# Redesigning a minibinder against a helix-turn-helix regulator

The starting design is a 79-residue minibinder that rests its second and third helices against a helix-turn-helix transcriptional regulator from Solobacterium.

Target sequence: MMINENLKKICEEKDISAYHLAKITRLPISVVAKIIRDEVKNPRLDTIIKIADALDVTLDELVGRK

Starting design: SKLDKYKRMYDKIKARAELHRGDPAIMEEADALLDFLEDYLSKLEKLVEKGKEDSKRAEIIINDFKEPYAHLASLVYNN

Structure prediction before any mutation:
């Protein structure tokens, strides 16, 4: 599974919009949009940690490990 | 219908955003906001198809649409 698909699924399950996610993580909205569009080859680890923490999920859940 | 109203708002603001195509800084952010708005419309359309346009979930989606719409309007009408 790709991170963009996992991210979309988790946001839907938790009723968190992509716009709201950008605000609570303090990430640029363009960065969040690019990840969702699968336009970021190697997202920075600190970016992934911020997203996982904001969504209250494990890194494994977010990146699609098992 | 409410869906038709928000679709027209999206179409109009998208057309306004296109006037900034020569400015990548504006368009990068505008494209991101347009993507978010389109996703909200897709979700709202699915609820309308199920007869749930007056549901609490539909109300949440409509409220969630407002802030990114205002952000995009500020971006494309103030530049």
């Amino acid at each position: 599974m790709m991170i963009n698909e996992n991210l979309k699924k988790i946001c839907e399950e938790k009723d968190i919009s992509a716009y709201h996610l950008a605000k609570i993580t303090r990430l640029p909205i363009s960065v969040v949009a690019k990840i969702i569009r699968d336009e970021v080859k190697n997202p920075r680890l600190d970016t992934i940690i911020k997203i996982a923490d904001a969504l209250d999920v494990t890194l494994d859940e977010l990146v699609g490990r098992k | 219908s409410k869906l038709d109203k928000y679709k027209r708002m999206y179409d109009k603001i998208k057309a306004r955003a296109e006037l900034h195509r020569g400015d990548p800084a504006i368009m990068e952010e505008a494209d991101a906001l347009l993507d978010f708005l389109e996703d909200y419309l897709s979700k709202l359309e699915k609820l309308v198809e199920k007869g749930k346009e007056d549901s609490k979930r539909a109300e949440i989606i409509i409220n969630d649409f407002k802030e990114p719409y205002a952000h995009l309007a500020s971006l494309v009408y103030n530049n």

On binder helix 2, Glu29, Ala32, Leu33 and Phe36 cover a largely nonpolar patch formed by target Ala18, Tyr19, Ile29 and Ala33. Binder Glu28 and Asp35 form salt bridges to target Lys34 and Arg37, while helix 3 gathers Glu67, Pro68 and His71 around target Tyr19.

Every structure and binding outcome here is computed, not measured. Each mutant is compared with its parent, the best binder so far.

## 1. Glu29 to Asp

Binder Glu29 lies against target Ile29. Shortening it is predicted to improve binding, and the mutant becomes the parent. Asp29 touches the same residue, so the contacts do not explain the gain.

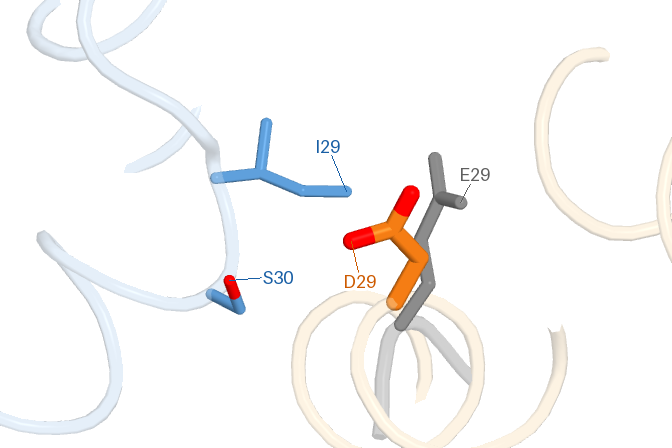
Glu29 to Asp near target Ile29 and Ser30, with the old side chain gray, the new one orange and target residues blue. Dashes in these pictures mark polar contacts in a single prediction; the discussion ignores those that don't recur across predictions.

## 2. Asp35 to Glu, Pro68 to Met

Binder Asp35 pairs with target Arg37, and Pro68 touches target Tyr19. The mutant scores below the parent. Both contacts persist and binder Asp29 gains hydrogen bonds to target Ser30, but binder Tyr40 and Arg57 lose their links to target Ser17 and Asp15, perhaps outweighing that gain.

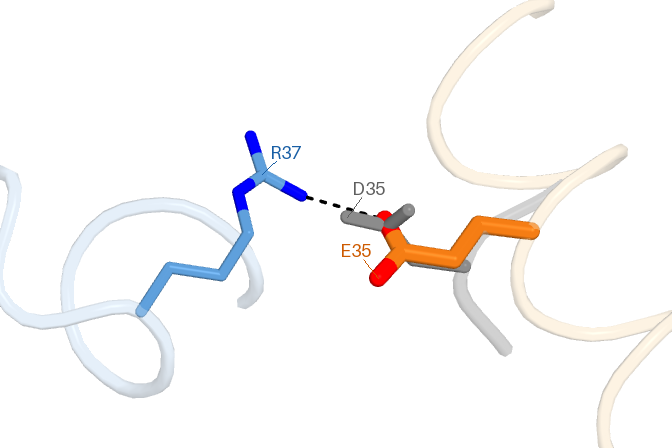
Asp35 to Glu beside target Arg37.

## 3. Phe36 to Met

Binder Phe36 covers target Ala18, Tyr19, Ile29 and Ala33. With methionine, predicted binding is weaker. Met36 misses target Ala33, and binder Asp29 leaves target Ile29, suggesting looser packing over the patch.

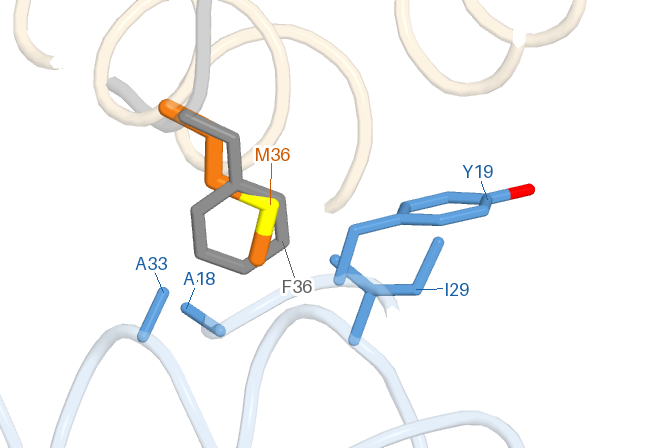
Phe36 to Met among target Ala18, Tyr19, Ile29 and Ala33.

## 4. Asp29 to Glu, Asp64 to Glu, Pro68 to Val

Binder Asp29 touches target Ile29, Pro68 touches target Tyr19, and Asp64 has no lasting partner. These substitutions are predicted to impair binding. Val68 keeps its contact, but Glu29 and Glu64 only graze the target, and binder Tyr40 loses target Ser17. Reversing the first substitution probably contributes.

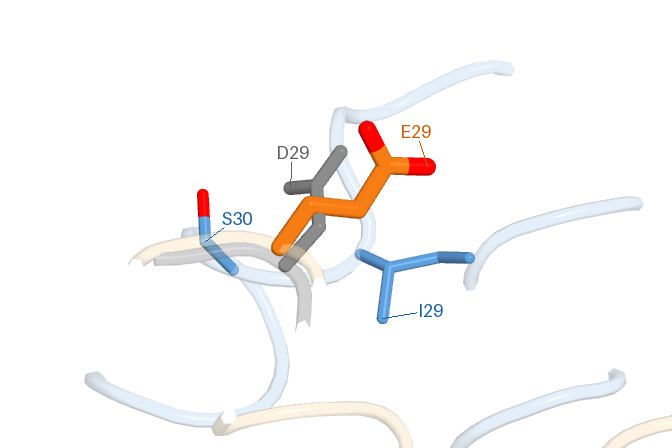
Asp29 to Glu near target Ile29 and Ser30.

## 5. Glu28 to Gln, Asp35 to Tyr, Asp64 to Met

Binder Glu28 and Asp35 pair with target Lys34 and Arg37, while Asp64 remains unengaged. The mutant scores above the parent and replaces it. Gln28 hydrogen-bonds to target Ser30, Tyr35 lies against target Ile36 and Arg37, and Met64 reaches target Asp15 and Ser17. Broader packing may outweigh the lost salt bridges, though no single substitution can be credited.

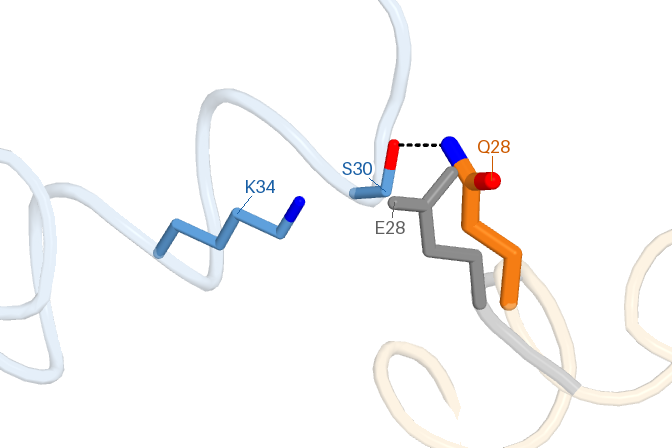
Glu28 to Gln near target Ser30 and Lys34.

## 6. Asp29 to Glu, Leu33 to Val, Tyr35 to Asn

Binder Asp29 and Leu33 share target Ile29, Leu33 also meets target Tyr19, and Tyr35 covers target Ile36 and Arg37. By the model, this mutant is far less likely to bind. It cannot be placed reliably, possibly because the smaller Val33 and Asn35 offer too little nonpolar surface.

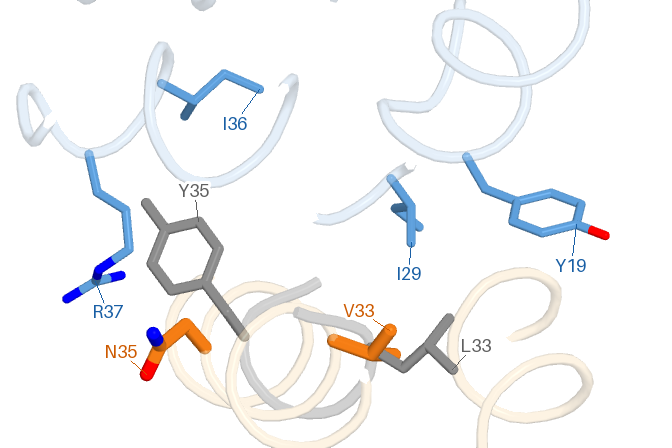
Tyr35 to Asn and Leu33 to Val, with target Tyr19, Ile29, Ile36 and Arg37.

## 7. Ala32 to Asp, Tyr35 to Asp, Met64 to Asn

Binder Ala32 touches target Ile29, Tyr35 covers target Ile36 and Arg37, and Met64 meets target Asp15 and Ser17. Predicted binding is much weaker. Both new aspartates pair with target Arg37, but packing on target Ile36 and Asp15 disappears, and binder Gln28 leaves target Ser30. Burying charge beside the nonpolar patch may cost more than the bridges return.

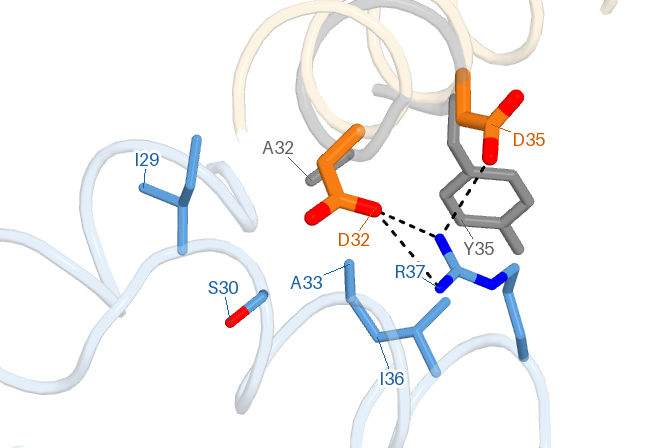
Ala32 to Asp and Tyr35 to Asp, with target Ile29, Ser30, Ala33, Ile36 and Arg37.

## 8. Tyr40 to Pro, Glu67 to Ala

Binder Tyr40 rests on target Ser17, and Glu67 on target Tyr19. The pair is predicted to improve binding and is carried forward. Ala67 keeps its contact, while Pro40 has none that lasts. Binder Phe36 adds target Ile29 and Val32, and binder Lys43 pairs with target Glu12. Proline usually strains a helix, but here a small rearrangement may seat the binder better.

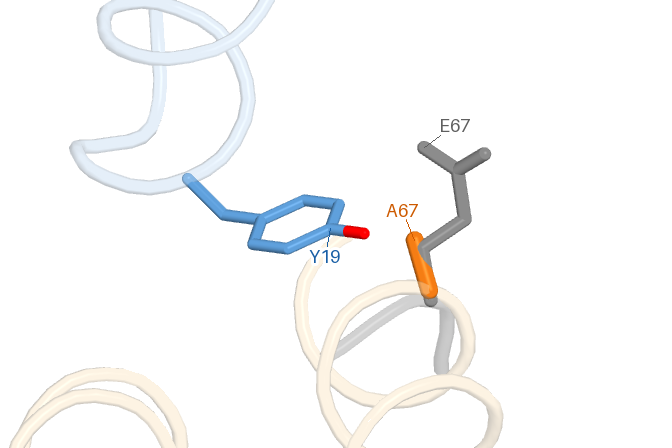
Glu67 to Ala beside target Tyr19.

## 9. Asp31 to Asn

Binder Asp31 only brushes target Arg37. Predicted binding is essentially unchanged, and the parent stays. Asn31 has no persistent contact, suggesting that this charge contributes little.

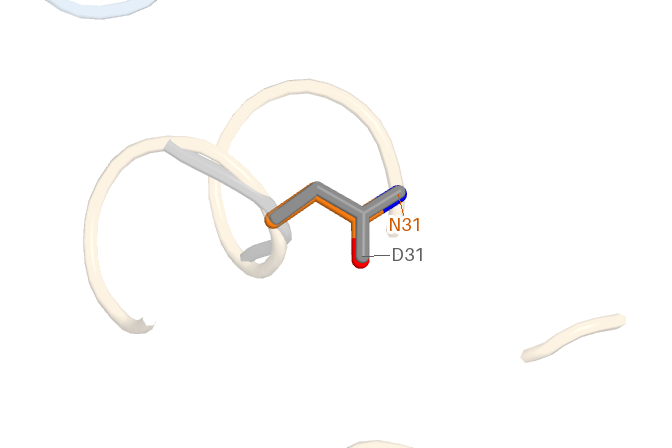
Asp31 to Asn, with no target residue near enough to draw.

## 10. Tyr35 to Phe, Phe36 to Met, Pro40 to Ile

Binder Tyr35 covers target Ile36 and Arg37, Phe36 fills the central patch, and Pro40 is unengaged. Predicted binding is stronger, making this the new parent. Phe35 adds target Ala33, Met36 holds the patch except for target Val32, and Ile40 stays clear of the target. Since Met36 alone scored below its parent in mutant 3, its value may depend on its neighbors, or the other substitutions may compensate, perhaps by relieving helix strain.

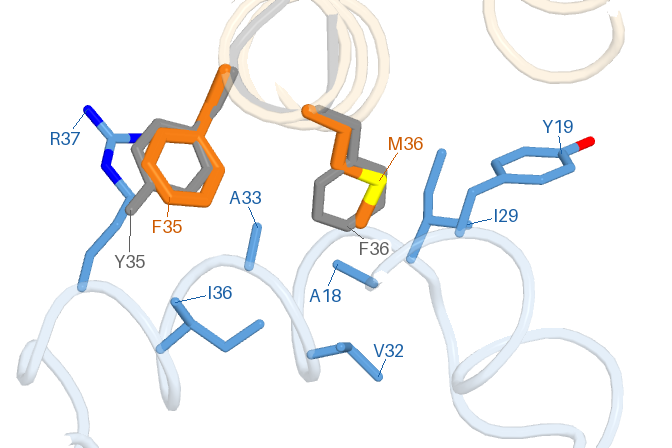
Phe36 to Met and Tyr35 to Phe, with target Tyr19, Ile29, Ala33, Ile36 and Arg37.

## 11. Ala32 to Met, Met36 to Val, Ala67 to Trp

Binder Ala32 meets target Ile29 and Ser30, Met36 covers the patch, and Ala67 touches target Tyr19. The mutant scores far below the parent. No dependable arrangement emerges. The larger residues may crowd the interface, while valine may leave a gap.

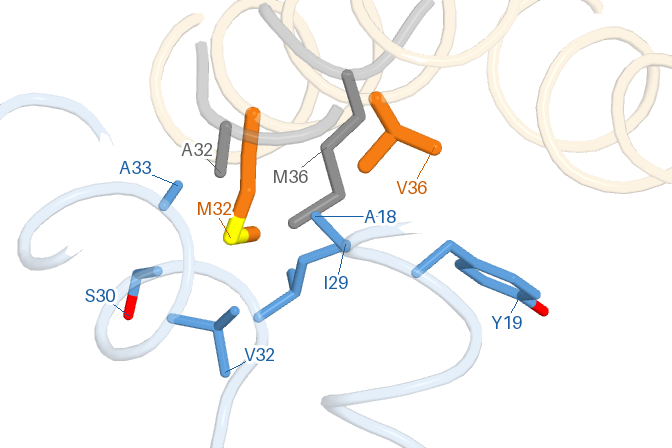
Met36 to Val and Ala32 to Met, with target Ala18, Tyr19, Ile29, Ser30 and Ala33.

## 12. Asp29 to Ala, Asp31 to Leu, Arg57 to Ala

Binder Asp29 touches target Ile29, Asp31 grazes target Arg37, and Arg57 pairs with target Asp15. The combination is predicted to impair binding severely. The binder's position becomes uncertain, perhaps because these charged residues help orient it.

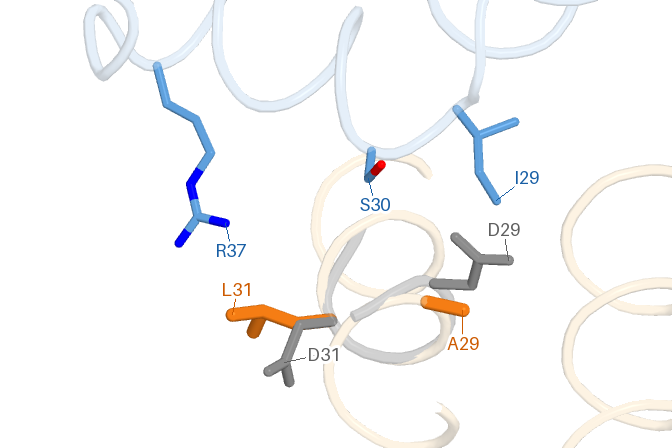
Asp31 to Leu and Asp29 to Ala, overlaid on the parent's pose, with target Ile29, Ser30 and Arg37.

## 13. Met36 to Glu

Binder Met36 contacts target Ala18, Tyr19, Ile29 and Ala33. With glutamate, the model finds binding far less likely. No convincing complex forms, probably because a carboxylate here must shed water without gaining a charged partner.

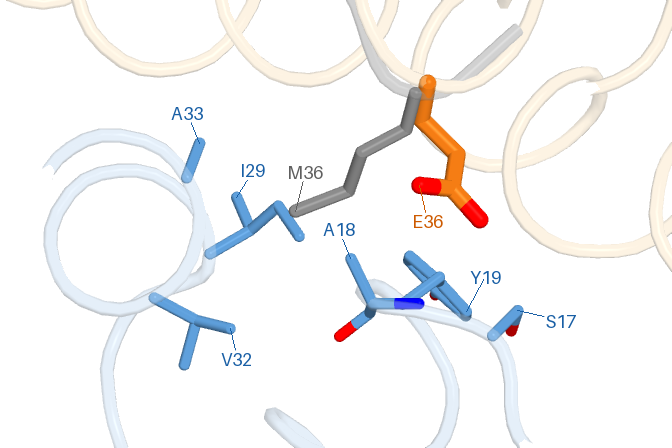
Met36 to Glu among target Ala18, Tyr19, Ile29 and Ala33.

## 14. Met36 to Phe, Met64 to Glu, His71 to Asp

Binder Met36 covers the patch, Met64 meets target Asp15 and Ser17, and His71 hydrogen-bonds to target Tyr19. Predicted binding is much weaker. Phe36 adds target Ala22 and Asp71 keeps the hydrogen bond, but Glu64 scarcely reaches its partners. Repulsion from target Asp15 is one plausible cause.

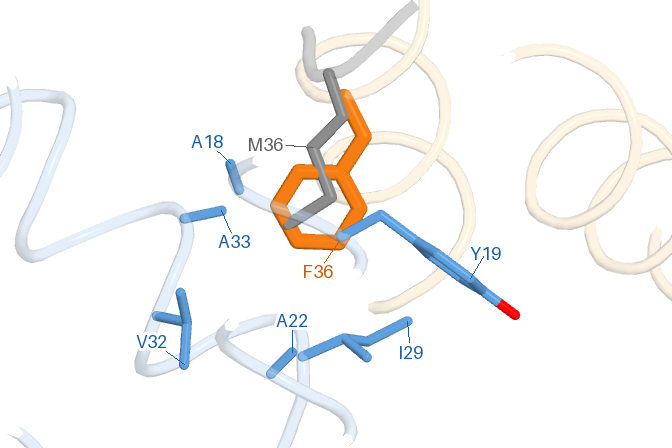
Met36 to Phe among target Ala18, Tyr19, Ala22, Ile29 and Ala33.

## 15. Met64 to Gln

Binder Met64 lies on the target loop at Asp15 and Ser17. The mutant scores about level with the parent, which is retained. Gln64 keeps target Ser17 and hydrogen-bonds to the backbone of target Asp15, apparently an even trade.

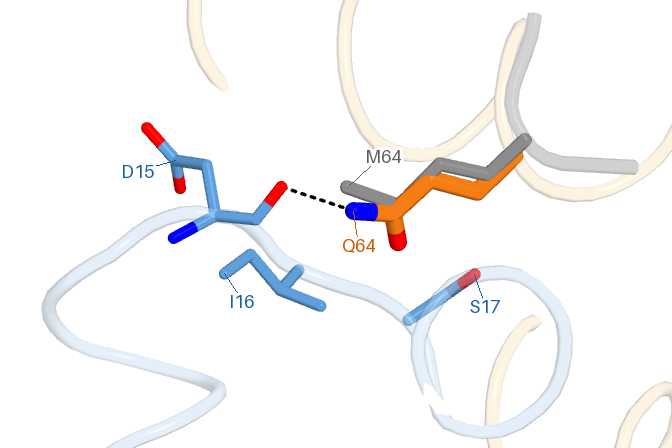
Met64 to Gln beside target Asp15, Ile16 and Ser17.

## 16. Ala32 to Ile, Met64 to His, Ala67 to Ile

Binder Ala32 touches target Ile29 and Ser30, Met64 the target loop, and Ala67 target Tyr19. The mutant is less likely to bind, by the model. The binder shifts: Ile32 adds target Ala33, His64 moves to target Tyr19 and His20, and binder Gln28 and Asp29 lose their contacts. Added bulk may prevent the original fit.

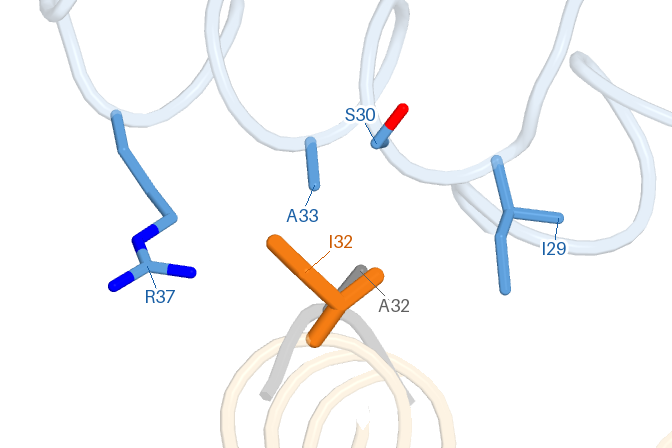
Ala32 to Ile near target Ile29, Ser30, Ala33 and Arg37.

## 17. Arg57 to Lys

Binder Arg57 forms a salt bridge with target Asp15. Predicted binding is about the same, so the parent stands. Lys57 preserves the bridge, suggesting that either positive side chain serves.

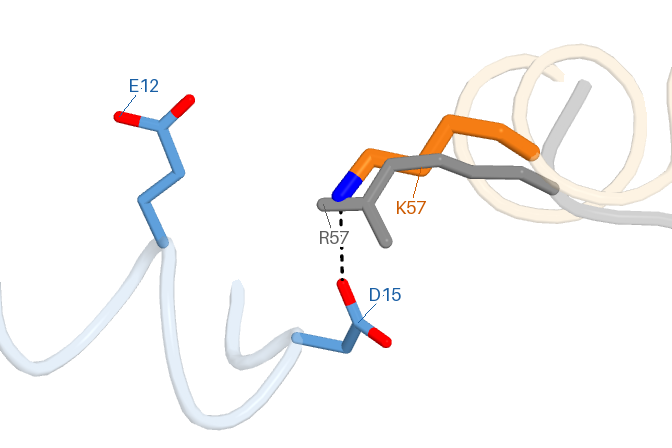
Arg57 to Lys near target Glu12 and Asp15.

## 18. Leu33 to Gln

Binder Leu33 sits against target Tyr19 and Ile29. Glutamine is predicted to impair binding greatly. The model finds no reliable placement, probably because a polar amide suits this hydrophobic surface poorly.

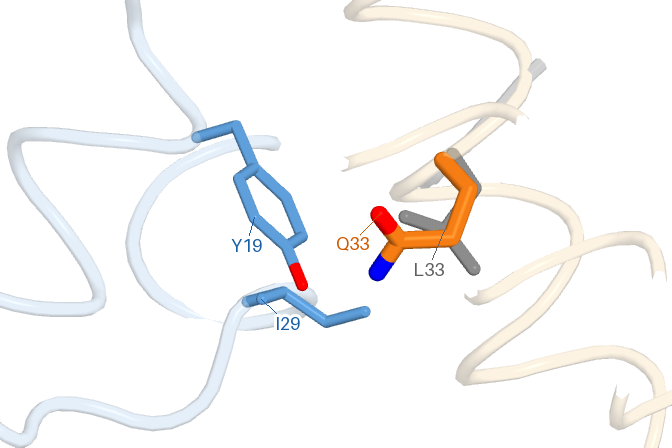
Leu33 to Gln, overlaid on the parent's pose, with target Tyr19 and Ile29.

## 19. Arg57 to Met, Met64 to Gln, His71 to Tyr

Binder Arg57 pairs with target Asp15, Met64 lies on the same loop, and His71 hydrogen-bonds to target Tyr19. The mutant scores far below the parent. Met57 loses the salt bridge, and Tyr71 trades target Tyr19 for target Ile29. Because Gln64 was neutral alone and makes the same contacts here, the other two substitutions are the likelier causes.

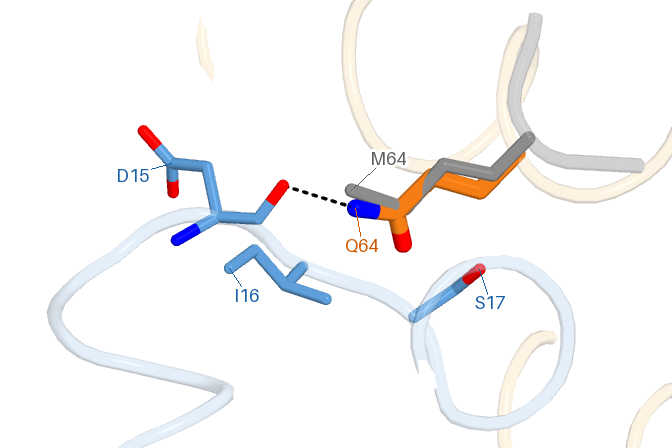
Met64 to Gln with target Asp15, Ile16 and Ser17.

## What this target wants from a binder

The best design is mutant 10, with a confidently modelled interface and far stronger predicted binding than the start. It carries Gln28, Asp29, Phe35, Met36, Ile40, Met64 and Ala67.

Final design: SKLDKYKRMYDKIKARAELHRGDPAIMQDADALLFMLEDILSKLEKLVEKGKEDSKRAEIIINMFKAPYAHLASLVYNN

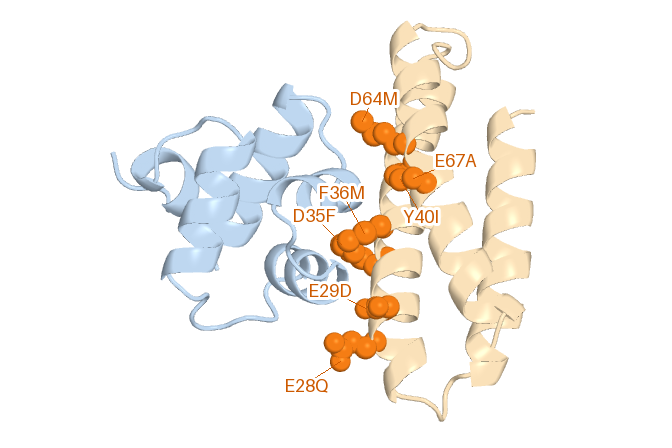
The final complex, with the target pale blue, the binder pale orange and side chains that differ from the start as orange spheres.

The predictions favor a hydrophobic center on binder helix 2: leucine at 33 and methionine or phenylalanine at 36, depending on context, against target Tyr19 and Ile29. A single polar substitution at either position sharply weakens predicted binding. Combined substitutions also suggest an aromatic ring at binder position 35, over target Ile36 and Arg37, and small residues at binder positions 32 and 67.

Around this center, the predictions favor aspartate over glutamate at binder position 29, and accept arginine or lysine at 57 and methionine or glutamine at 64, both facing target Asp15. The best design also keeps Gln28 on target Ser30, and Pro68 and His71 on target Tyr19.

Changes to avoid, though tested only in combination, include bulk at binder positions 32 and 67, acids at 32 or 64, and loss of the positive charge at 57.